Researcher: How does a small binder hold on to a surface crowded with charged side chains that water already suits well? The site on this DUF1802 family protein from Halobacteria mixes arginines and lysines with an aspartate-rich loop and scattered nonpolar groups.

The target sequence is: MSDAATAESEPTPALKERAGVVSALLEGAQTVLVRHPTLDPGTIDERFVLYPAYSHQNPDRYQDRYEGYYHRASTKPDAGIPIRGVADVRAEYTVSSDEVEALATQYVYTPDGLRDKYDPDDDLRVLLLRVRELESPRLIEERGSYRGCRAWIDLESDAGIDPEAATPVLDDATFAERRAAVRDALE

The starting minibinder is: GLNVEELEAAGLTYDDFAFMLDYLEEDPEAEIQDFVEAGLITEAQARAVRRALEAFNRRRERRARQ

Predicted structure:
């Protein structure tokens, strides 16, 4: 009885990311996420829902041309948390703190804004994401288990999210160009 | 580097720590114990976070002096 047909009853992995960055991913302005390498490489899901976190956003982290993402996403909607997107990890790179600057065309923060929360001597992990938008956005209630200081969460099955119905935000050619640009910047 | 091993041994990720940094930097009166009292982390997790924060602040201070 535990087969693919019952997958909707299982928790759905999600990453809480600042709402402005989630919007940038959904608009195709950003194609990567920069993370700290985990010691357990099996802890990052290859597919996850993008959960916008509206609190504690810092406009100073955004490149000037992208500060509009902060302003448009600075306030949580009264109706709940809008789930609009899913990300599939398509490539993963280990980069130095200096190499993050070479990728600045691929993200909306400044290099300093990205690095501010990490040890400057540590390598970082870059995730190249295939972002897909849900056919219909799902407004979900902000539960206690979703609220707070955790970044990786599981959405309950009653959230009603169908990641299989989501459609890529970038066409194949554009995504291939972004992937090539990341690869070229790191060579 | 940072105490990633201690964070993960306590059941936290570095991404969780990075989220907490935003809270702590935005509100100068905020304390890690506030997260415990809100039920968001355990006392054991809070000890790991305090150590990670100390290490993080020392490294940030060293970088700023360059």
């Amino acid at each position: 009885m535990s087969d693919a047909a019952t997958a909707e009853s299982e928790p759905t992995p999600a990453l809480k990311e600042r709402a402005g960055v989630v919007s940038a991913l959904l608009e195709g302005a950003q194609t990567v996420l920069v993370r700290h390498p985990t010691l357990d490489p099996g802890t990052i899901d290859e597919r996850f829902v993008l959960y916008p976190a509206y609190s504690h956003q810092n406009p100073d982290r955004y490149q000037d041309r992208y500060e509009g993402y902060y302003h448009r996403a600075s306030t949580k909607p009264d109706a709940g948390i809008p789930i609009r997107g899913v990300a599939d990890v398509r490539a993963e790179y280990t980069v130095s703190s200096d190499e993050v600057e070479a990728l600045a065309t691929q993200y909306v923060y400044t290099p300093d804004g990205l690095r501010d929360k990490y040890d400057p001597d540590d390598d970082l992990r870059v995730l190249l994401l295939r972002v897909r938008e849900l056919e219909s956005p799902r407004l979900i209630e902000e539960r206690g288990s979703y609220r707070g200081c955790r970044a990786w969460i599981d959405l309950e099955s009653d959230a009603g999210i169908d990641p299989e119905a989501a459609t890529p935000v970038l066409d194949d050619a554009t995504f291939a160009e972004r992937r090539a640009a990341v690869r070229d910047a790191l060579e | 580097g940072l105490n990633v091993e201690e964070l993960e041994a306590a059941g936290l990720t570095y991404d969780d720590f990075a989220f907490m940094l935003d809270y702590l930097e935005e509100d100068p009166e905020a304390e890690i114990q506030d997260f415990v009292e809100a039920g968001l982390i355990t006392e054991a997790q809070a000890r790991a976070v305090r150590r990670a924060l100390e290490a993080f602040n020392r490294r940030r201070e060293r970088r700023a002096r360059q």

Modeller: Any polar group that gets buried needs a partner to replace the water it loses. The structures and outcomes we discuss are all computed predictions, with no binding measurements behind them. Each variant is built on the running best and compared with it, beginning with the starting design.

Researcher: What does Leu12Trp do, in the loop before the binder's second helix?

Modeller: It ranks about the same. Leu12 rests against the target's Arg150, and the larger indole also reaches Cys149. Some contacts appear along the second helix while others fade near the binder's N-terminus, so the gains may be offset. The leucine stays.

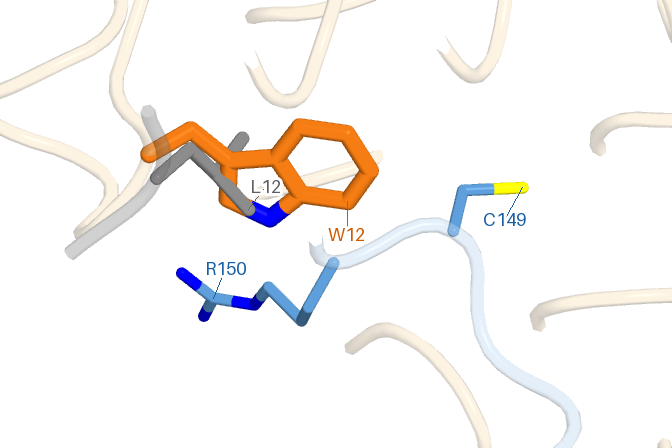
Leu12Trp beside Cys149 and Arg150, with the old side chain in gray, the new one in orange and target residues in blue. Throughout, dashed lines are the polar contacts of just the one model drawn; the text goes by what most predictions agree on, which may be fewer bonds.

Researcher: And Arg63Gln, in the binder's fourth helix?

Modeller: Predicted binding is essentially unchanged. Glutamine lies against the target's Pro120 just as arginine does, which suggests that this contact needs no positive charge. The mutation is not kept.

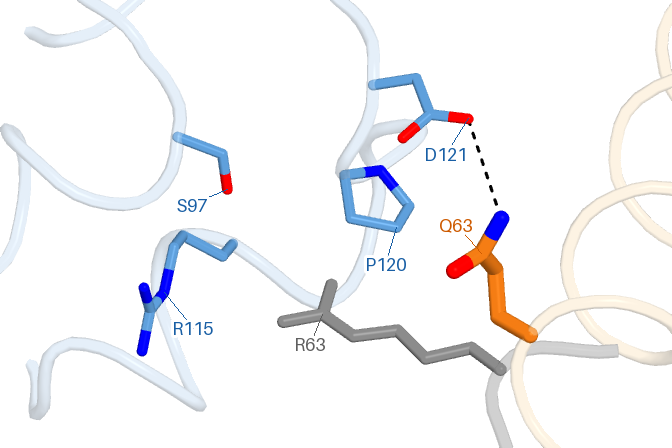
Arg63Gln with the target's Arg115, Pro120 and Asp121.

Researcher: What about Leu12Gln, Met20Ile and Tyr23Trp together?

Modeller: That variant ranks far lower. The original residues touch the target's Arg150, Cys149 and His56, respectively, and after the change the binder has no reliable placement. Added polarity, branching or bulk could each be responsible, and the combination cannot tell us which.

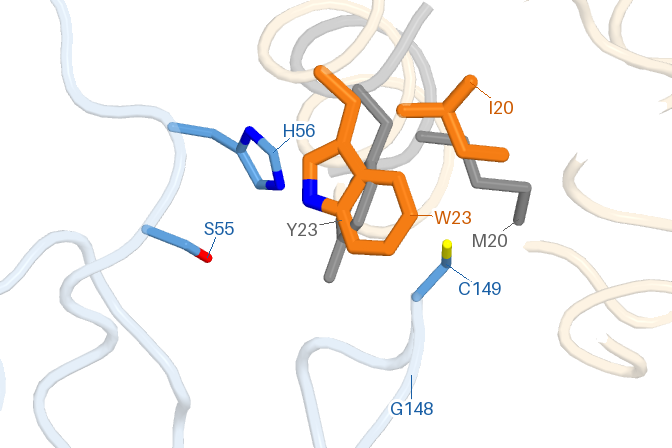
Tyr23Trp and Met20Ile near the target's Ser55, His56, Gly148 and Cys149.

Researcher: How does Asp16Glu fare, in the binder's second helix?

Modeller: Predicted binding is much weaker. Asp16 sits against the target's Arg150 and hydrogen-bonds to the backbone of Ala151. Glutamate keeps the charge but adds a methylene, and no dependable complex emerges. A backbone partner has little freedom to move, so reach probably matters.

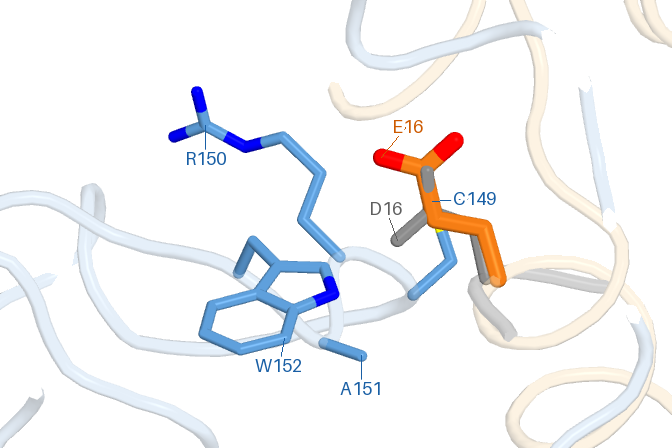
Asp16Glu with the target's Cys149, Arg150, Ala151 and Trp152.

Researcher: Back at binder position 63, what does Arg63Asn do?

Modeller: The ranking holds about level. The short asparagine loses steady contact with the target's Pro120, while the binder's Glu8 gains a hydrogen bond to the backbone of target Asp40. Taken with the glutamine result, this suggests that position 63 contributes little. Arginine remains.

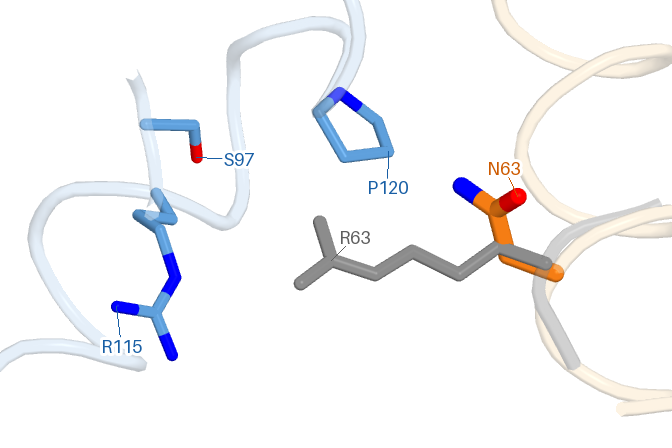
Arg63Asn near the target's Ser97, Arg115 and Pro120.

Researcher: What happens with Asp22Ser, toward the end of the second helix?

Modeller: It ranks far below the running best. The binder's Asp22 forms salt bridges with the target's Arg18, Arg61 and Lys117. Serine is shorter and neutral, so it would leave that positive cluster without its counter-charge, and the binder's position becomes uncertain.

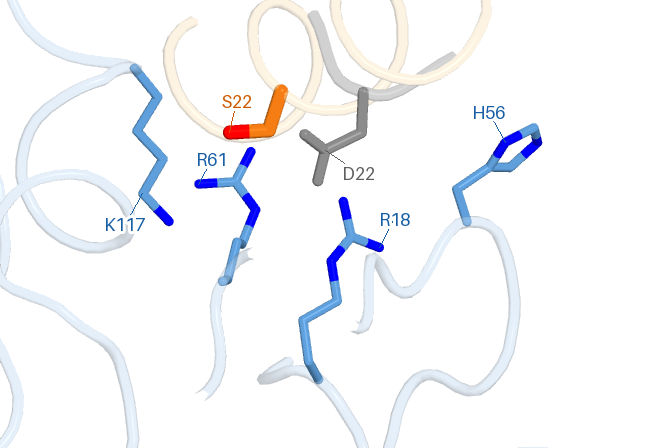
Asp22Ser among the target's Arg18, His56, Arg61 and Lys117.

Researcher: And Asp22Gln at the same position?

Modeller: Predicted binding is weaker, though the drop is smaller than with serine. Again there is no trustworthy bound arrangement. An amide can accept hydrogen bonds but cannot form salt bridges, so both results point to a need for negative charge. Asp22 stays.

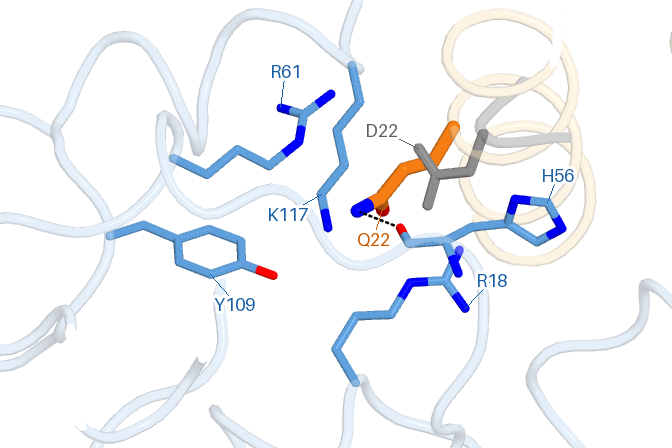
Asp22Gln with the target's Arg18, Arg61 and Lys117.

Researcher: What does Asp15Ile do, near the start of that helix?

Modeller: The variant falls a long way in rank. The binder's Asp15 pairs with the target's Arg35 and hydrogen-bonds to Trp152. Isoleucine can do neither, and no convincing pose is found. A nonpolar group seems a poor partner for those hydrogen-bond donors.

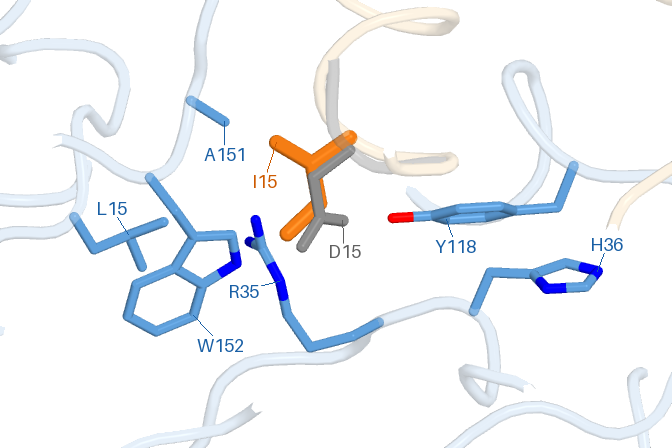
Asp15Ile laid onto the earlier design's pose, near the target's Arg35, His36 and Trp152.

Researcher: How about Asp16Tyr?

Modeller: Predicted binding is far weaker, with no settled docking. A large neutral ring replaces the small carboxylate beside the target's Arg150, and it is unlikely to reproduce the hydrogen bond to the Ala151 backbone.

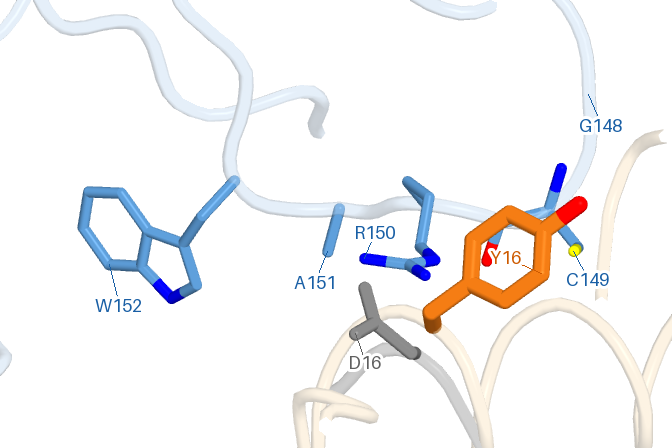
Asp16Tyr laid onto the earlier design's pose, beside target residues Gly148 through Trp152.

Researcher: And Asp16Asn?

Modeller: It also ranks much lower and lacks a reliable pose. Asparagine keeps roughly the shape of aspartate without the charge, whereas glutamate keeps the charge without the shape. With tyrosine losing too, I infer that the site by the target's Ala151 needs both short reach and a carboxylate. None of these replacements is retained.

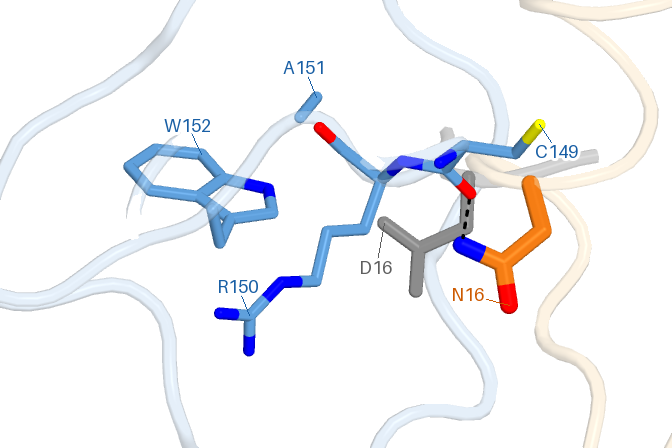
Asp16Asn with the target's Cys149, Arg150, Ala151 and Trp152.

Researcher: What about Met20Phe on its own, in the middle of the second helix?

Modeller: Predicted binding is stronger, and this becomes the running best. Both side chains lie against the target's Cys149, but a rigid ring may fill the space better than flexible methionine. The helix also gains contacts: binder Asp15 hydrogen-bonds to the backbone of target His36, the backbone of binder Phe19 bonds to target Arg18, and binder Ala18 meets target Tyr118. Some N-terminal contacts are lost, apparently at an affordable cost.

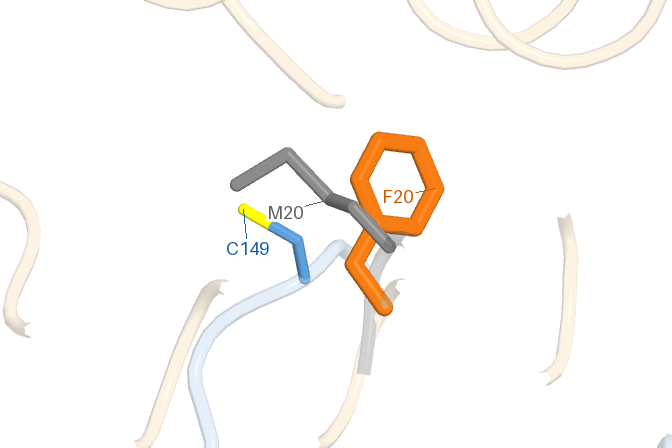
Met20Phe beside the target's Cys149.

Researcher: With Phe20 in place, what do Tyr14Glu, Ala18Gln and Leu40Phe do together?

Modeller: They rank far lower, and the complex is no longer well defined. In the running best, Tyr14 lies against the target's His36 and Tyr118 and hydrogen-bonds to the Lys117 backbone. Ala18 nestles against target Lys117 and Tyr118, and Leu40 touches target Arg147 and Gly148. Losing the tyrosine ring or crowding the alanine's space could hurt, but no mutation can be singled out.

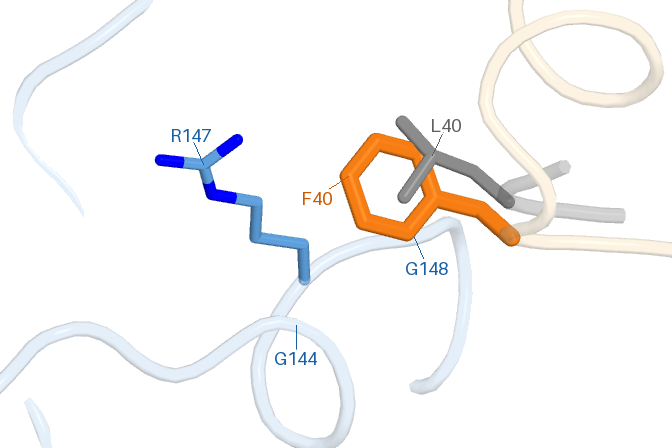
Leu40Phe laid onto the earlier design's pose, near the target's Gly144, Arg147 and Gly148.

Researcher: What does Gln45Glu do, in the fourth helix?

Modeller: This one ranks higher and is carried forward with Phe20. Gln45 only grazes the target's Arg150, whereas glutamate forms a salt bridge with it and also touches Cys149. Nearby packing shifts too, but the likely benefit is a complementary charge added with almost no change in size.

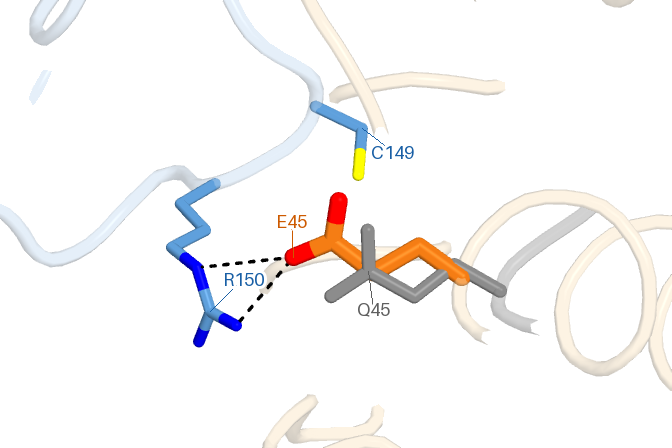
Gln45Glu with the target's Cys149 and Arg150.

Researcher: And Thr13Val, just before the second helix?

Modeller: Predicted binding becomes much weaker, with no credible placement. The binder's Thr13 has no steady target contact, so the interface does not explain this. Threonine often caps the start of a helix with its hydroxyl, which valine lacks. The mutation may therefore unsettle the helix bearing Asp15 and Asp16, and it is set aside.

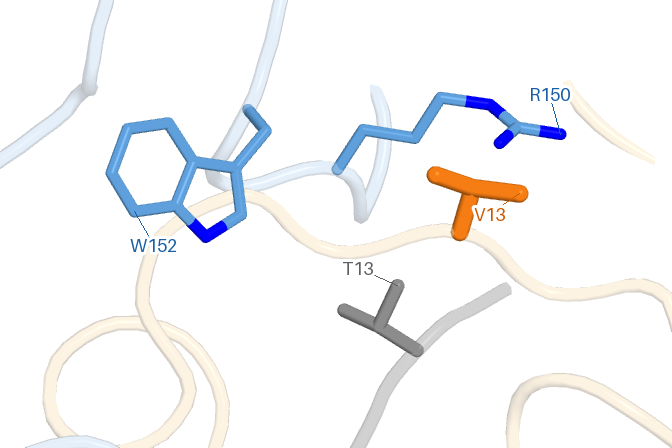
Thr13Val laid onto the earlier design's pose, near the target's Arg150 and Trp152.

Researcher: How do Ala10Gly, Phe19Gly and Phe20Val fare as a set?

Modeller: The set ranks well below the running best, a large loss. Ala10 scarcely meets the target's Arg150, but Phe19 fits among target Lys16, Arg18, Ala53 and Ala151, and Phe20 covers Cys149. The variant has no dependable pose. Stripping away the rings removes much nonpolar surface, and glycine tends to loosen helices, though these effects cannot be separated.

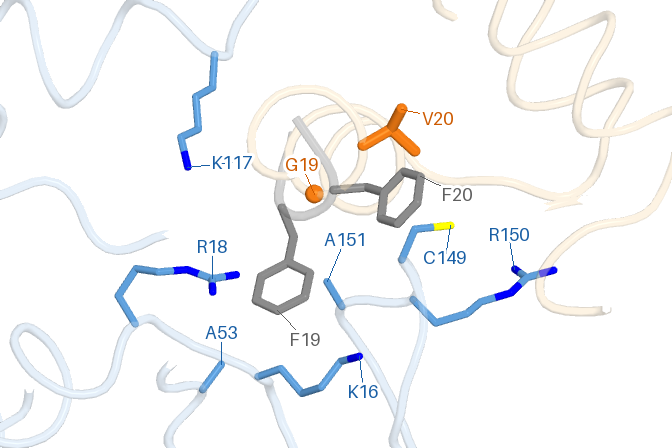
Phe19Gly and Phe20Val near the target's Lys16, Arg18, Ala53, Cys149 and Ala151.

Researcher: What about Phe19Tyr, Glu25Trp and Leu40Tyr?

Modeller: Predicted binding is far weaker. Tyr19 keeps the phenylalanine's neighbors and adds a hydrogen bond to the target's Arg18. Trp25 trades a salt bridge with target Arg61 for packing against Asn58, Arg61 and Asp116. Tyr40 gives up packing on target Gly144 and Arg147, while its backbone bonds to that of Cys149. Elsewhere, some backbone hydrogen bonds along the second helix disappear as other contacts form. The lost charge pair or a buried hydroxyl might be costly, but the contacts give no clear explanation, and the set is dropped.

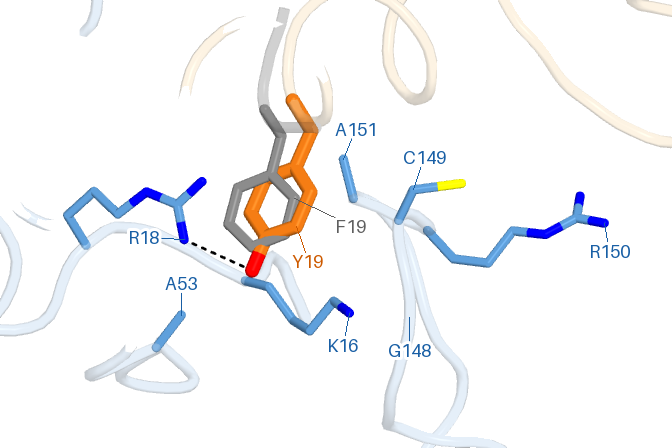
Phe19Tyr among the target's Lys16, Arg18, Ala53, Cys149 and Ala151.

Researcher: What happens with Leu40Arg, Ala52Leu and Asn57Leu?

Modeller: The variant ranks higher and takes over as the running best. Arg40, in a binder loop, still packs against the target's Arg147 and now hydrogen-bonds to its backbone, despite bringing like charges close. Positions 52 and 57 have no steady target contact before or after, though leucines could stabilize the fourth helix. The binder's Phe56 also gains contact with target Tyr118, and its Leu2 a backbone hydrogen bond with target Asp119. The credit belongs to the set, since no mutation is isolated.

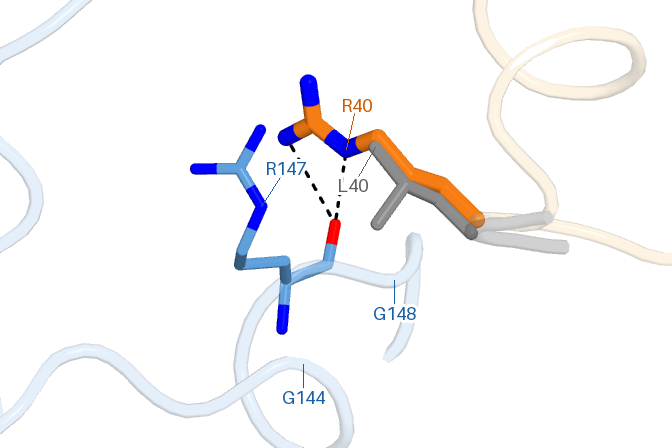
Leu40Arg with the target's Gly144, Arg147 and Gly148.

Researcher: And Leu2Met, at the binder's N-terminus?

Modeller: There is no appreciable change in rank. Methionine rests on the target's Asp119 as leucine does, and the backbone hydrogen bond moves from Asp119 to Asp122. That looks like an even exchange, and Leu2 stays.

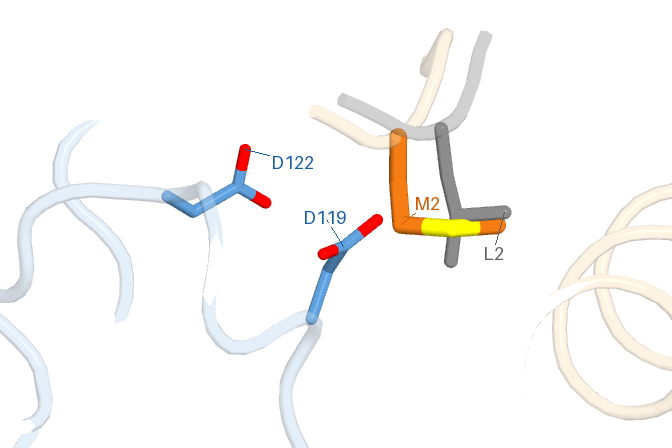
Leu2Met beside the target's Asp119 and Asp122.

Researcher: Which design comes out best overall?

Modeller: The one carrying Met20Phe, Gln45Glu, Leu40Arg, Ala52Leu and Asn57Leu. It ranks far above the start, and its interface is predicted with confidence.

Its sequence is: GLNVEELEAAGLTYDDFAFFLDYLEEDPEAEIQDFVEAGRITEAEARAVRRLLEAFLRRRERRARQ

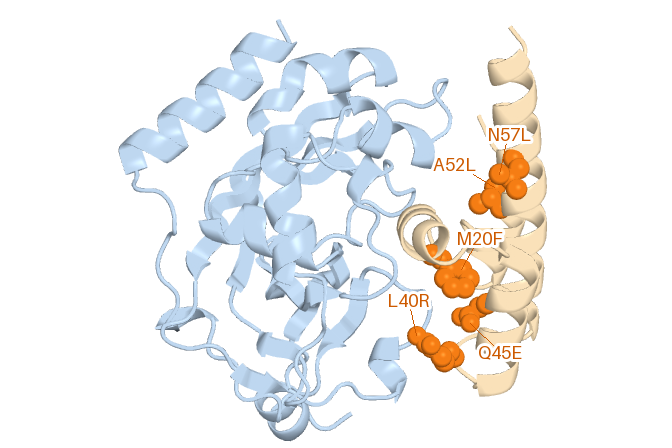
The final complex, with the target in pale blue, the binder in pale orange and side chains that differ from the start as orange spheres.

Researcher: So what does this target want from a binder?

Modeller: The predictions favor a helix that presents well-placed carboxylates beside aromatic rings. The binder's Asp15 faces the target's Arg35 and Trp152, Asp16 reaches the Ala151 backbone, and Asp22 meets Arg18, Arg61 and Lys117. Binder Phe20 suits the target's Cys149, and Glu45 complements its Arg150. Binder Tyr14, the small Ala18 and Phe19 also look worth keeping, although they change only in combinations, as does Arg40.

The predictions argue against neutralizing those aspartates, lengthening Asp16, or replacing Thr13 with a side chain that cannot cap a helix. Binder positions 2 and 63 tolerate the substitutions tried, and position 12 accepts tryptophan. Extra bulk or additional contacts alone do not ensure stronger predicted binding; the charge and reach of each side chain need to match the target group it faces.